# A nanobody against a Pseudomonas DUF2591 protein

The surface this nanobody covers, on a DUF2591 domain-containing protein from Pseudomonas, has two main parts. One is a beta strand with an exposed edge, where another chain can form backbone hydrogen bonds. The other is a neighbouring loop containing two glycines and a proline.

The target sequence: MSDRELLALAAKALDDPKLFANTTGGPWQYWIGFCEEMQCDVTRLWNPLEDDGDALRLANSVRLTIYHADLAVVVKHKQYSWEWLGEMVPEDGGDRNAAARRAIVRAAAEIGKSMQEKH

The starting nanobody: EVQLQASGGGLVQAGGSLRLSCAASRSLSIYIEHGWYRQAPGKQRELVASISSDGSTYYPDSVKGRFAISRDNAENTVYLQMNSLKPEDTAVYYCNTANRNRIAFWGQGTQVTVSS

A model of the two together, with the target as the first chain:
């Protein structure tokens, strides 16, 4: 599953009206507000695969459990309590934050996928 | 932070062309992403073109092959060339620019009206 597909499913799980519906591709945008000083609208680029804050807010919104093992980050949701989604953390000092972000997004995408499969 | 001035909209016949300009108050080289969006009445704002700092571009299928985004760092301006315009391209067009902290600032809209 591509990163674009993962983000689209994670966006569905987040279900936040401030997140632009992005059916055309490109960067997702989170609405912040209108800045009176600058007289302009302000948004934030949204990508929980690349931004720690976006990933943490996503995990909190869907209430994920995160476990840190020596060589992995493992994530679950109460609806998947006996299934774990893990990302390996390389021993060479790889980016544990990147592993955590990916595990979070993959878990959120499974939630979003289950929402799409409703008939 | 950055102020954006979008211009170049107007009334054009179907099949015609327009070039939109998005002039920035600061150097474009310090920003990571630039985009053009449009919003027709009763619809959500949608992306029509984006260009990243590395020069990579993206277009949705509805405009691919007809629209081209470009960036002129010397003039601090991002352009949208719109060719083969159709009545369904009628909308208010907005540009935005995102900084290194992933905060995007939007210009005021410019109206594009394509008559049949």
């Amino acid at each position: 599953m591509s990163d674009r597909e993962l983000l689209a499913l994670a966006a569905k799980a987040l279900d936040d009206p401030k997140l632009f519906a992005n059916t055309t591709g490109g960067p997702w945008q989170y609405w912040i507000g209108f800045c009176e000083e600058m007289q302009c609208d302000v948004t934030r680029l949204w990508n929980p695969l690349e931004d720690d804050g976006d990933a943490l807010r996503l995990a909190n919104s869907v209430r994920l459990t995160i476990y840190h093992a020596d060589l992995a980050v493992v994530v679950k949701h109460k609806q998947y309590s006996w299934e774990w989604l893990g990302e390996m953390v390389p021993e060479d000092g790889g980016d544990r934050n990147a592993a955590a972000r990916r595990a979070i997004v993959r878990a959120a995408a499974e939630i979003g996928k289950s929402m799409q499969e409703k008939h | 932070e950055v102020q954006l001035q979008a211009s170049g909209g107007g009334l054009v016949q179907a099949g015609g062309s327009l070039r939109l300009s998005c002039a920035a108050s600061r150097s474009l080289s310090i920003y990571i992403e630039h985009g053009w969006y449009r919003q027709a009445p009763g619809k959500q704002r949608e992306l029509v073109a984006s260009i990243s700092s590395d020069g990579s571009t993206y277009y949705p299928d509805s405009v691919k092959g007809r629209f081209a985004i470009s960036r002129d760092n010397a003039e601090n301006t991002v352009y949208l060339q719109m060719n083969s315009l159709k009545p369904e391209d009628t909308a208010v067009y907005y540009c935005n620019t995102a900084n290194r902290n992933r905060i995007a600032f939007w210009g005021q809209g410019t109206q594009v009206t394509v008559s049949s």

All structures and binding changes here are computed, and only experiments could confirm them. Residues are numbered sequentially along each chain, not by an antibody scheme.

At the start, the binder's third variable loop, CDR3, runs alongside the strand. Its Arg102 and Ala104, followed by framework Trp106, pair backbones with target Leu45, Thr43 and Asp41, respectively. Binder Tyr37 hydrogen bonds to target Gln29, while binder Glu33 and Tyr58 rest on the loop. Each variant is built on, and compared with, the best design so far, called the reference.

## The glycine loop and the strand

What happens with Tyr58Arg, in CDR2? The variant is predicted to bind more tightly and becomes the reference. Tyrosine lies against target Gly25 and Gly26, whereas arginine keeps Gly26 and sits near target Arg4. Two nearby positive charges hardly explain a gain, but a flexible chain may suit this loop better than a rigid ring.

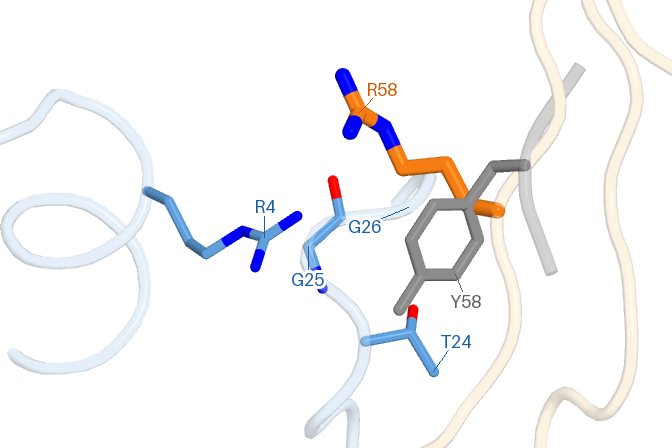
Tyr58Arg, with the old side chain in gray, the new one in orange, and target Arg4, Thr24, Gly25 and Gly26 in blue. Only one of the repeated predictions is pictured each time, with dashes for its possible hydrogen bonds; the text goes by what most predictions agree on, which may be fewer bonds.

Does Phe105Tyr, in CDR3, make a difference? Predicted binding is about the same, so phenylalanine stays. Both rings cover target Cys40 and Val42, though tyrosine gives up target Met38. The remaining nonpolar contact seems sufficient.

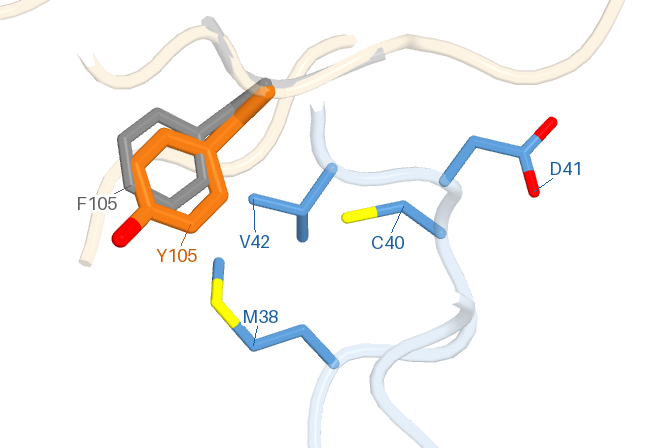
Phe105Tyr beside target Met38, Cys40 and Val42.

How does Glu33Asp, in CDR1, fare? It leaves predicted binding essentially unchanged and is not kept. Glutamate rests against target Pro27, which the shorter aspartate only grazes, suggesting that this contact alone contributes little.

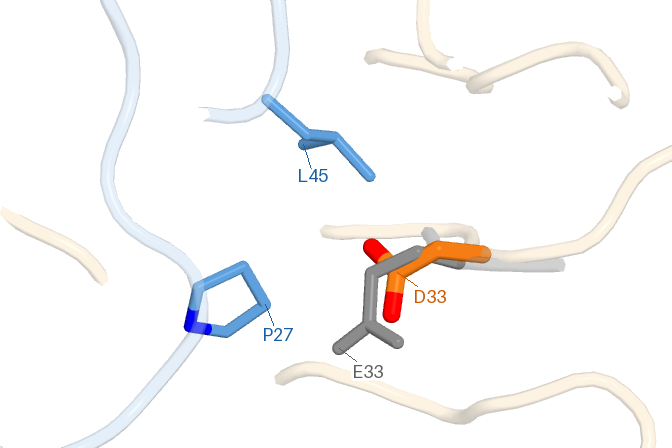
Glu33Asp with target Pro27 and Leu45.

## Around target Gln29, Gly26 and Leu45

What comes of Asn96Ser, at the base of CDR3? It brings a large predicted loss. Asparagine just brushes target Gln29, and serine makes no lasting contact. Elsewhere, binder Glu33 and Tyr37 lose their packing against target Pro27 and Gln29, and the salt bridge from binder Arg45 to target Asp41 disappears. Asn96 may matter by holding its neighbours in position.

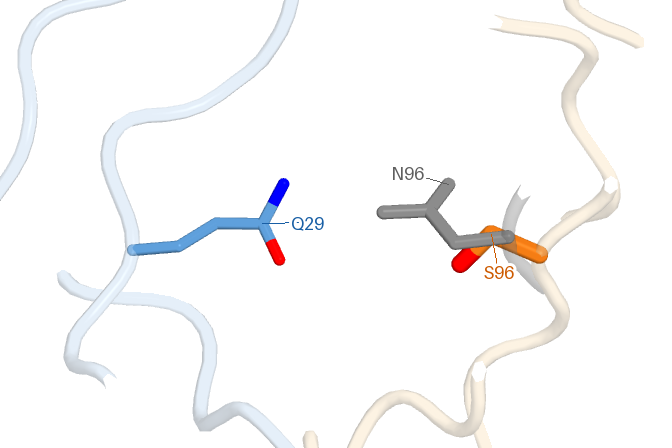
Asn96Ser next to target Gln29.

How do Glu33Ser, Arg58Asn, Arg100Ser and Arg102Lys work together? This variant is predicted to bind far more weakly. The shorter side chains at 33 and 58 leave target Pro27 and nearly leave Gly26, and binder Ser50 also comes off Pro27. Position 100 has no stable contact either way, while Lys102 preserves the interactions with target Leu45. A looser hold on the loop is a plausible cause, but no single mutation can be blamed.

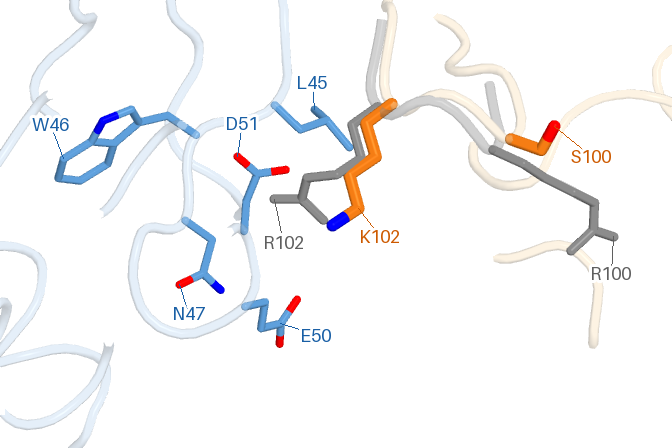
Arg102Lys and Arg100Ser with target Leu45, Trp46, Asn47, Glu50 and Asp51.

What about Arg58Gln, which removes a charge? The prediction hardly moves, and Arg58 remains. Glutamine still lies on target Gly26, without placing a like charge near target Arg4. The earlier predicted gain therefore probably does not depend on positive charge.

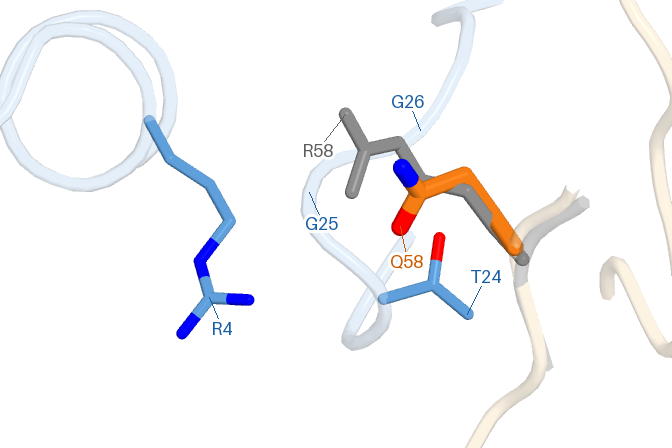
Arg58Gln near target Arg4, Gly25 and Gly26.

What does Ala98Ile do in CDR3? The predicted loss is large. Both residues touch target Leu45, but with isoleucine, binder Glu33 and Tyr37 lose their packing and binder Arg45 its salt bridge. New framework contacts with target Ala21, Thr24 and Met38 do not compensate. The branched side chain may take up room that the rest of the interface needs in order to close.

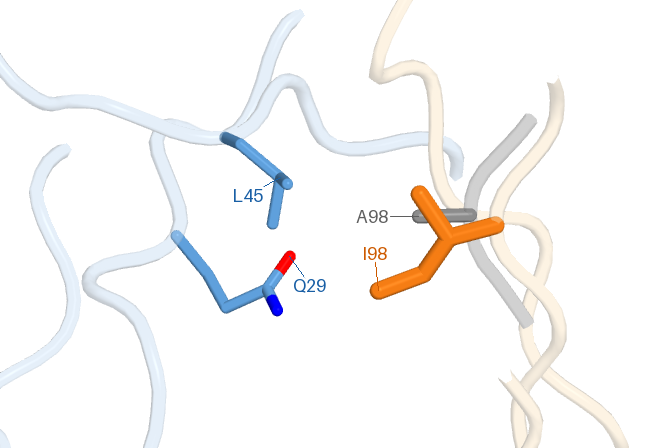
Ala98Ile with target Gln29 and Leu45.

And Ile32Leu, a change of branching in CDR1? It is predicted to bind more weakly. Isoleucine sits against target Leu45, which leucine scarcely reaches. Binder Gln3 picks up target Met38, but binder Glu33 and Ser50 leave target Pro27, and binder Arg45 loses its salt bridge. Since the two side chains are isomers, shape is the likely difference.

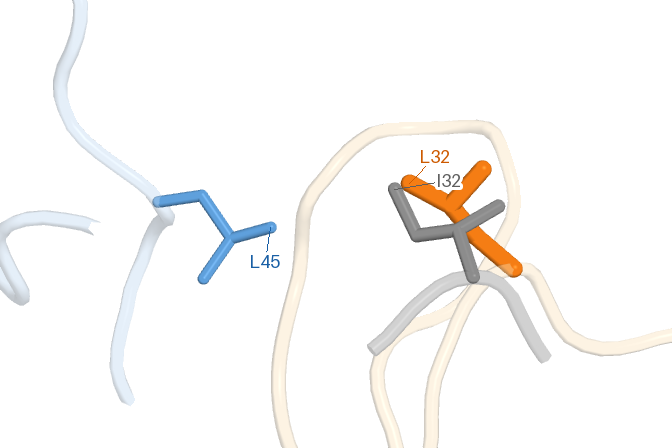
Ile32Leu beside target Leu45.

## Target Pro27 and the Leu45 end of the strand

How does Ser50Glu, in CDR2, turn out? The result is a predicted loss. Serine and glutamate both contact target Pro27, so the contacts offer no explanation. One possibility is the cost of placing a charge against a nonpolar ring.

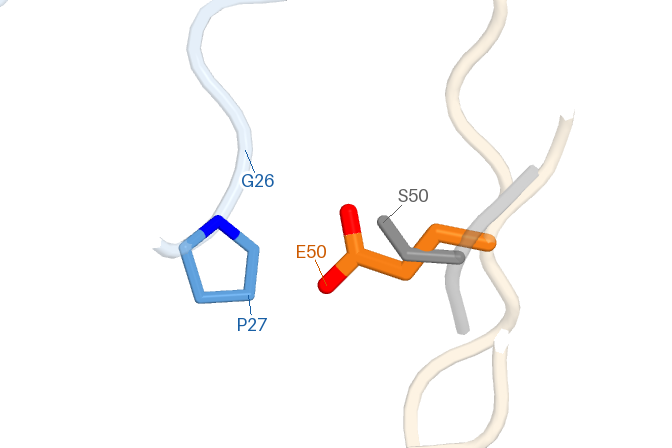
Ser50Glu with target Gly26 and Pro27.

What if Glu33Trp, Arg58Ser, Tyr59Ser and Arg102Thr arrive together? Binding is predicted to weaken. Trp33 keeps target Pro27 and Thr102 keeps target Leu45, but the new serines let go of target Gly26 and a faint contact with Thr24. Target Gln29 gains a hydrogen bond from binder Asn96 while losing packing from binder Tyr37 and Trp106. The individual effects cannot be separated here.

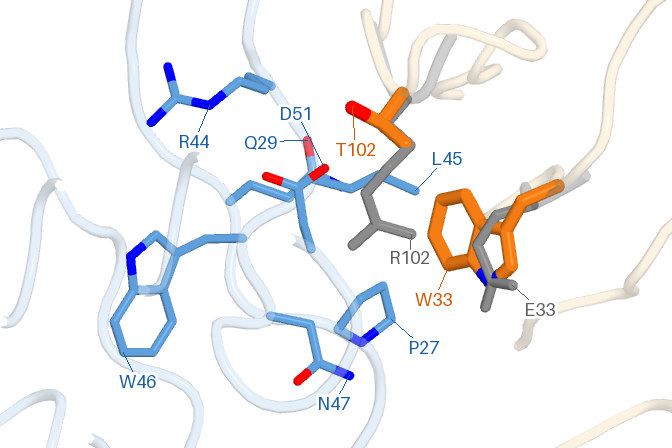
Arg102Thr and Glu33Trp with target residues including Pro27, Gln29 and Leu45.

What does Arg102Thr do alone? It gives a large predicted loss. The backbone hydrogen bond and packing with target Leu45 survive, and binder Gln108 even gains a hydrogen bond to the backbone of target Gln39, so the contacts leave this unexplained. Arg102 forms salt bridges with target Asp51 and Asp54 in the starting design, though not in the reference. A longer-range attraction to that acidic patch may still count.

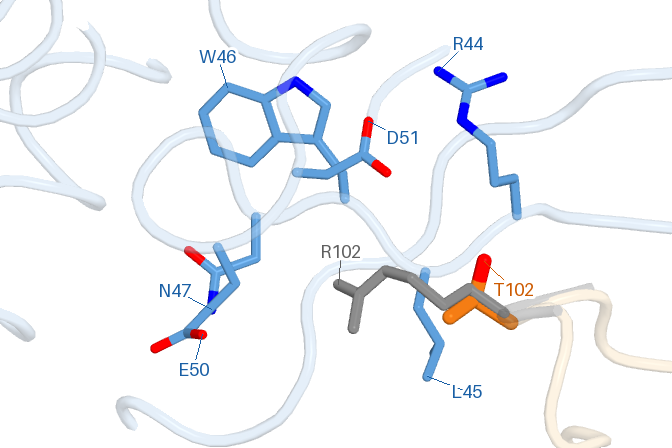
Arg102Thr near target Arg44, Leu45, Glu50 and Asp51.

How does the combination of Arg58Leu, Asn96Val, Ala98Ile and Arg102Tyr fare? It is predicted to bind much more weakly. The original residues meet target Gly26, Gln29 and Leu45, but this more hydrophobic variant cannot be placed reliably, so its contacts are unknown. Ala98Ile, already unfavorable alone, may contribute.

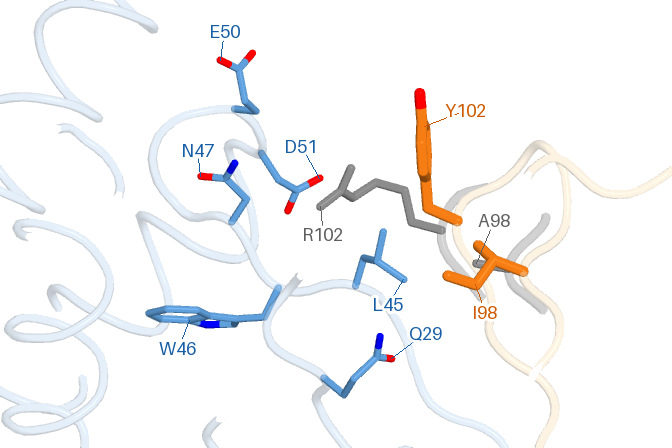
Arg102Tyr and Ala98Ile with target Gln29, Leu45, Glu50 and Asp51.

## CDR3 beside target Gln29

What follows from Ile32Tyr, Arg58Glu, Asn96His and Phe105Thr? Together they produce a predicted loss. His96 hydrogen bonds to target Gln29 and packs against it, but Tyr32 leaves target Leu45, Glu58 only skims target Gly26, and Thr105 retains just Cys40 of the target's nonpolar patch. Packing on target Pro27 also goes. The new interactions apparently cannot offset these scattered losses.

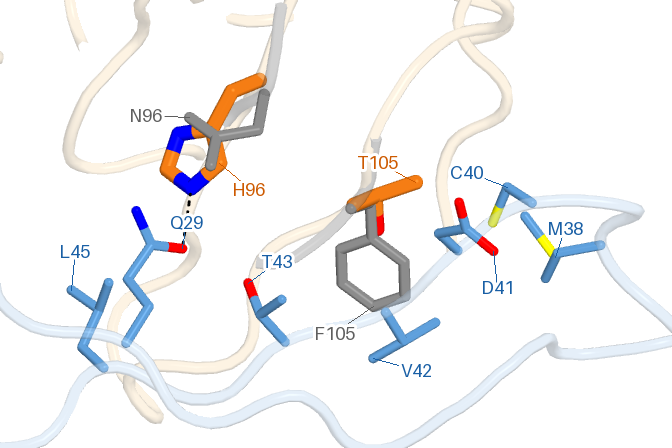
Phe105Thr and Asn96His with target Gln29, Met38, Cys40 and Val42.

What is the effect of Ala104Ile, within the paired strand? The variant is predicted to bind far more weakly. The backbone bond to target Thr43 holds, and isoleucine adds contacts with target Gln29 and Leu45. However, the nanobody shifts: its framework makes new contacts with target Asn22, Thr23 and Thr24, and its Tyr37 loses the hydrogen bond to Gln29. The extra bulk seems to fit only by displacing the binder.

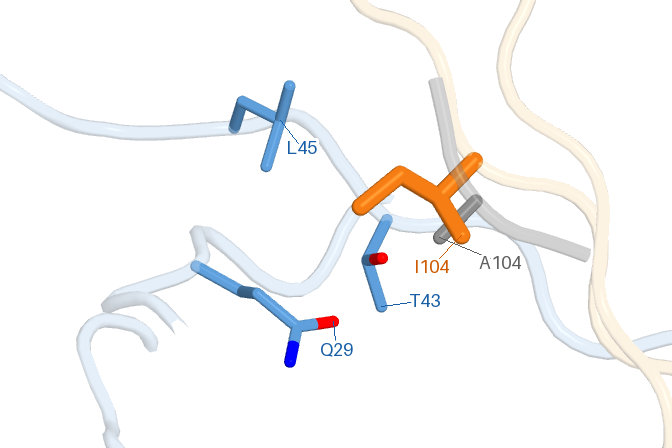
Ala104Ile with target Gln29, Thr43 and Leu45.

How about Ala98Arg? A large predicted loss follows. Arginine still touches target Leu45, but binder Tyr37 loses both its hydrogen bond and its packing with target Gln29, and binder Glu33 leaves target Pro27. The same new framework contacts appear as with Ala98Ile. Similar results from such different side chains point to size as the problem.

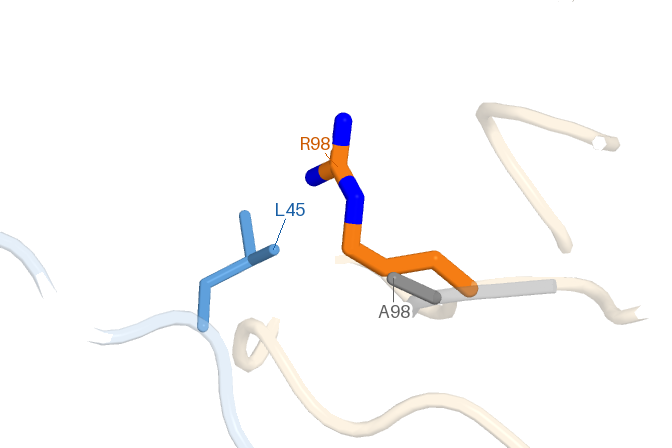
Ala98Arg beside target Leu45.

Does Asn96Asp, which swaps an amide for an acid, matter? Yes, predicted binding is much weaker. The light contact with target Gln29 vanishes and the binder shifts, with its Tyr37 trading the Gln29 hydrogen bond for packing on target Thr23. Aspartate is nearly the size of asparagine, so this result and the serine variant suggest that the neutral amide itself is important.

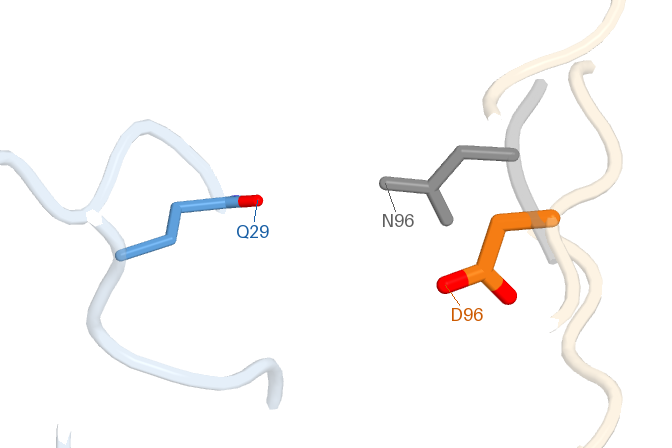
Asn96Asp next to target Gln29.

## CDR2 and the paired strand

What do Ser50Asn, Arg58Lys, Arg102Lys and Phe105Met do as a set? They yield a predicted gain, and all four pass into the new reference. Asn50, Lys102 and Met105 keep their predecessors' contacts. Lys58 covers target Gly25 as well as Gly26, without the close approach to target Arg4.

In the framework, binder Arg45 and Leu47 gain backbone hydrogen bonds with target Ala21, and binder Gln3 reaches target Met38. Better seating against the loop may explain the gain, though no one mutation can take the credit.

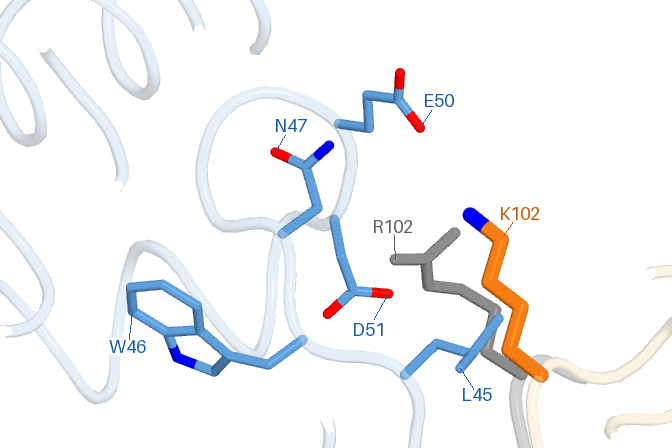
Arg102Lys with target Leu45, Trp46, Asn47, Glu50 and Asp51.

What happens when Lys58Tyr restores the starting residue? There is a large predicted loss, so lysine stays. Tyrosine leaves target Gly26 to lie on Thr24 and Gly25, hydrogen bonding to their backbone. Meanwhile, binder Arg45 loses its bonds to target Ala21 and Asp41, and binder Glu33 leaves target Pro27. The ring appears to make its local contacts at the expense of the wider fit.

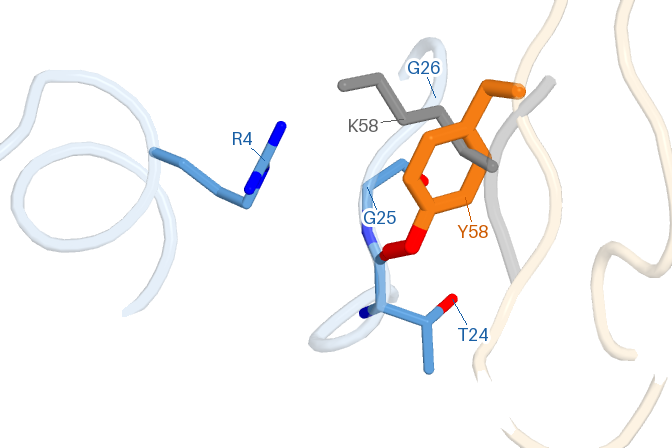
Lys58Tyr near target Arg4, Thr24, Gly25 and Gly26.

How does Ala104Thr compare with the reference? It is predicted to bind much more weakly, and alanine stays. Alanine pairs its backbone with target Thr43, but the threonine variant has no dependable bound structure to inspect. Like isoleucine, threonine branches close to the backbone, so crowding is a reasonable guess.

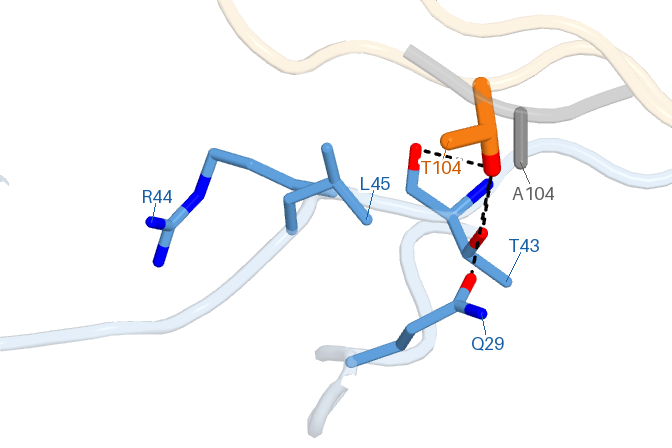
Ala104Thr with target Gln29, Thr43, Arg44 and Leu45.

## The whole interface

The best design carries Ser50Asn, Tyr58Lys (by way of arginine), Arg102Lys and Phe105Met. It is predicted to bind far more tightly than the starting nanobody, and its interface is modelled with confidence.

Its sequence: EVQLQASGGGLVQAGGSLRLSCAASRSLSIYIEHGWYRQAPGKQRELVANISSDGSTKYPDSVKGRFAISRDNAENTVYLQMNSLKPEDTAVYYCNTANRNKIAMWGQGTQVTVSS

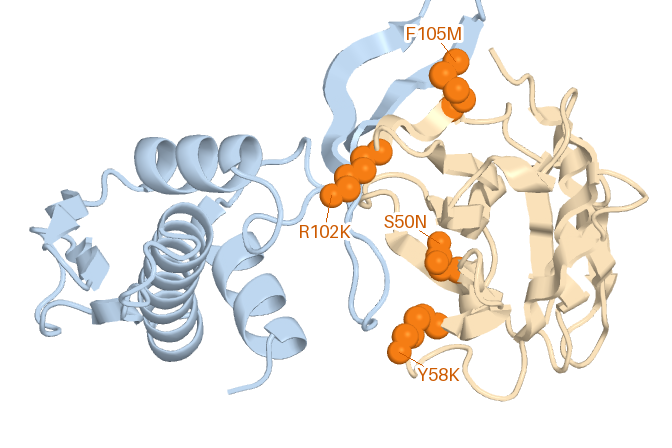
The final complex, with the target in pale blue, the binder in pale orange, and side chains that differ from the start as orange spheres.

The predictions favor a binder that holds the strand and the loop at once. Along the strand, binder positions 102, 104 and 106 supply the backbone pairing, with Trp106 also packing broadly. Position 102 does best with a long, positive side chain, either arginine or lysine. Position 105 suits methionine or an aromatic ring over target Cys40 and Val42.

At the centre, the predictions favor small alanines at binder positions 98 and 104, isoleucine at 32 and asparagine at 96, with Tyr37 hydrogen bonded to target Gln29. On the loop, they favor flexible lysine, arginine or glutamine at binder position 58 and neutral serine or asparagine at 50, with framework Arg45 and Leu47 paired to target Ala21.

The binder changes to avoid are added bulk at 98 or 104, serine or aspartate at 96, leucine at 32, glutamate at 50, threonine at 102 and tyrosine at 58. Several of these keep or even add local contacts, yet are predicted to weaken binding as a whole.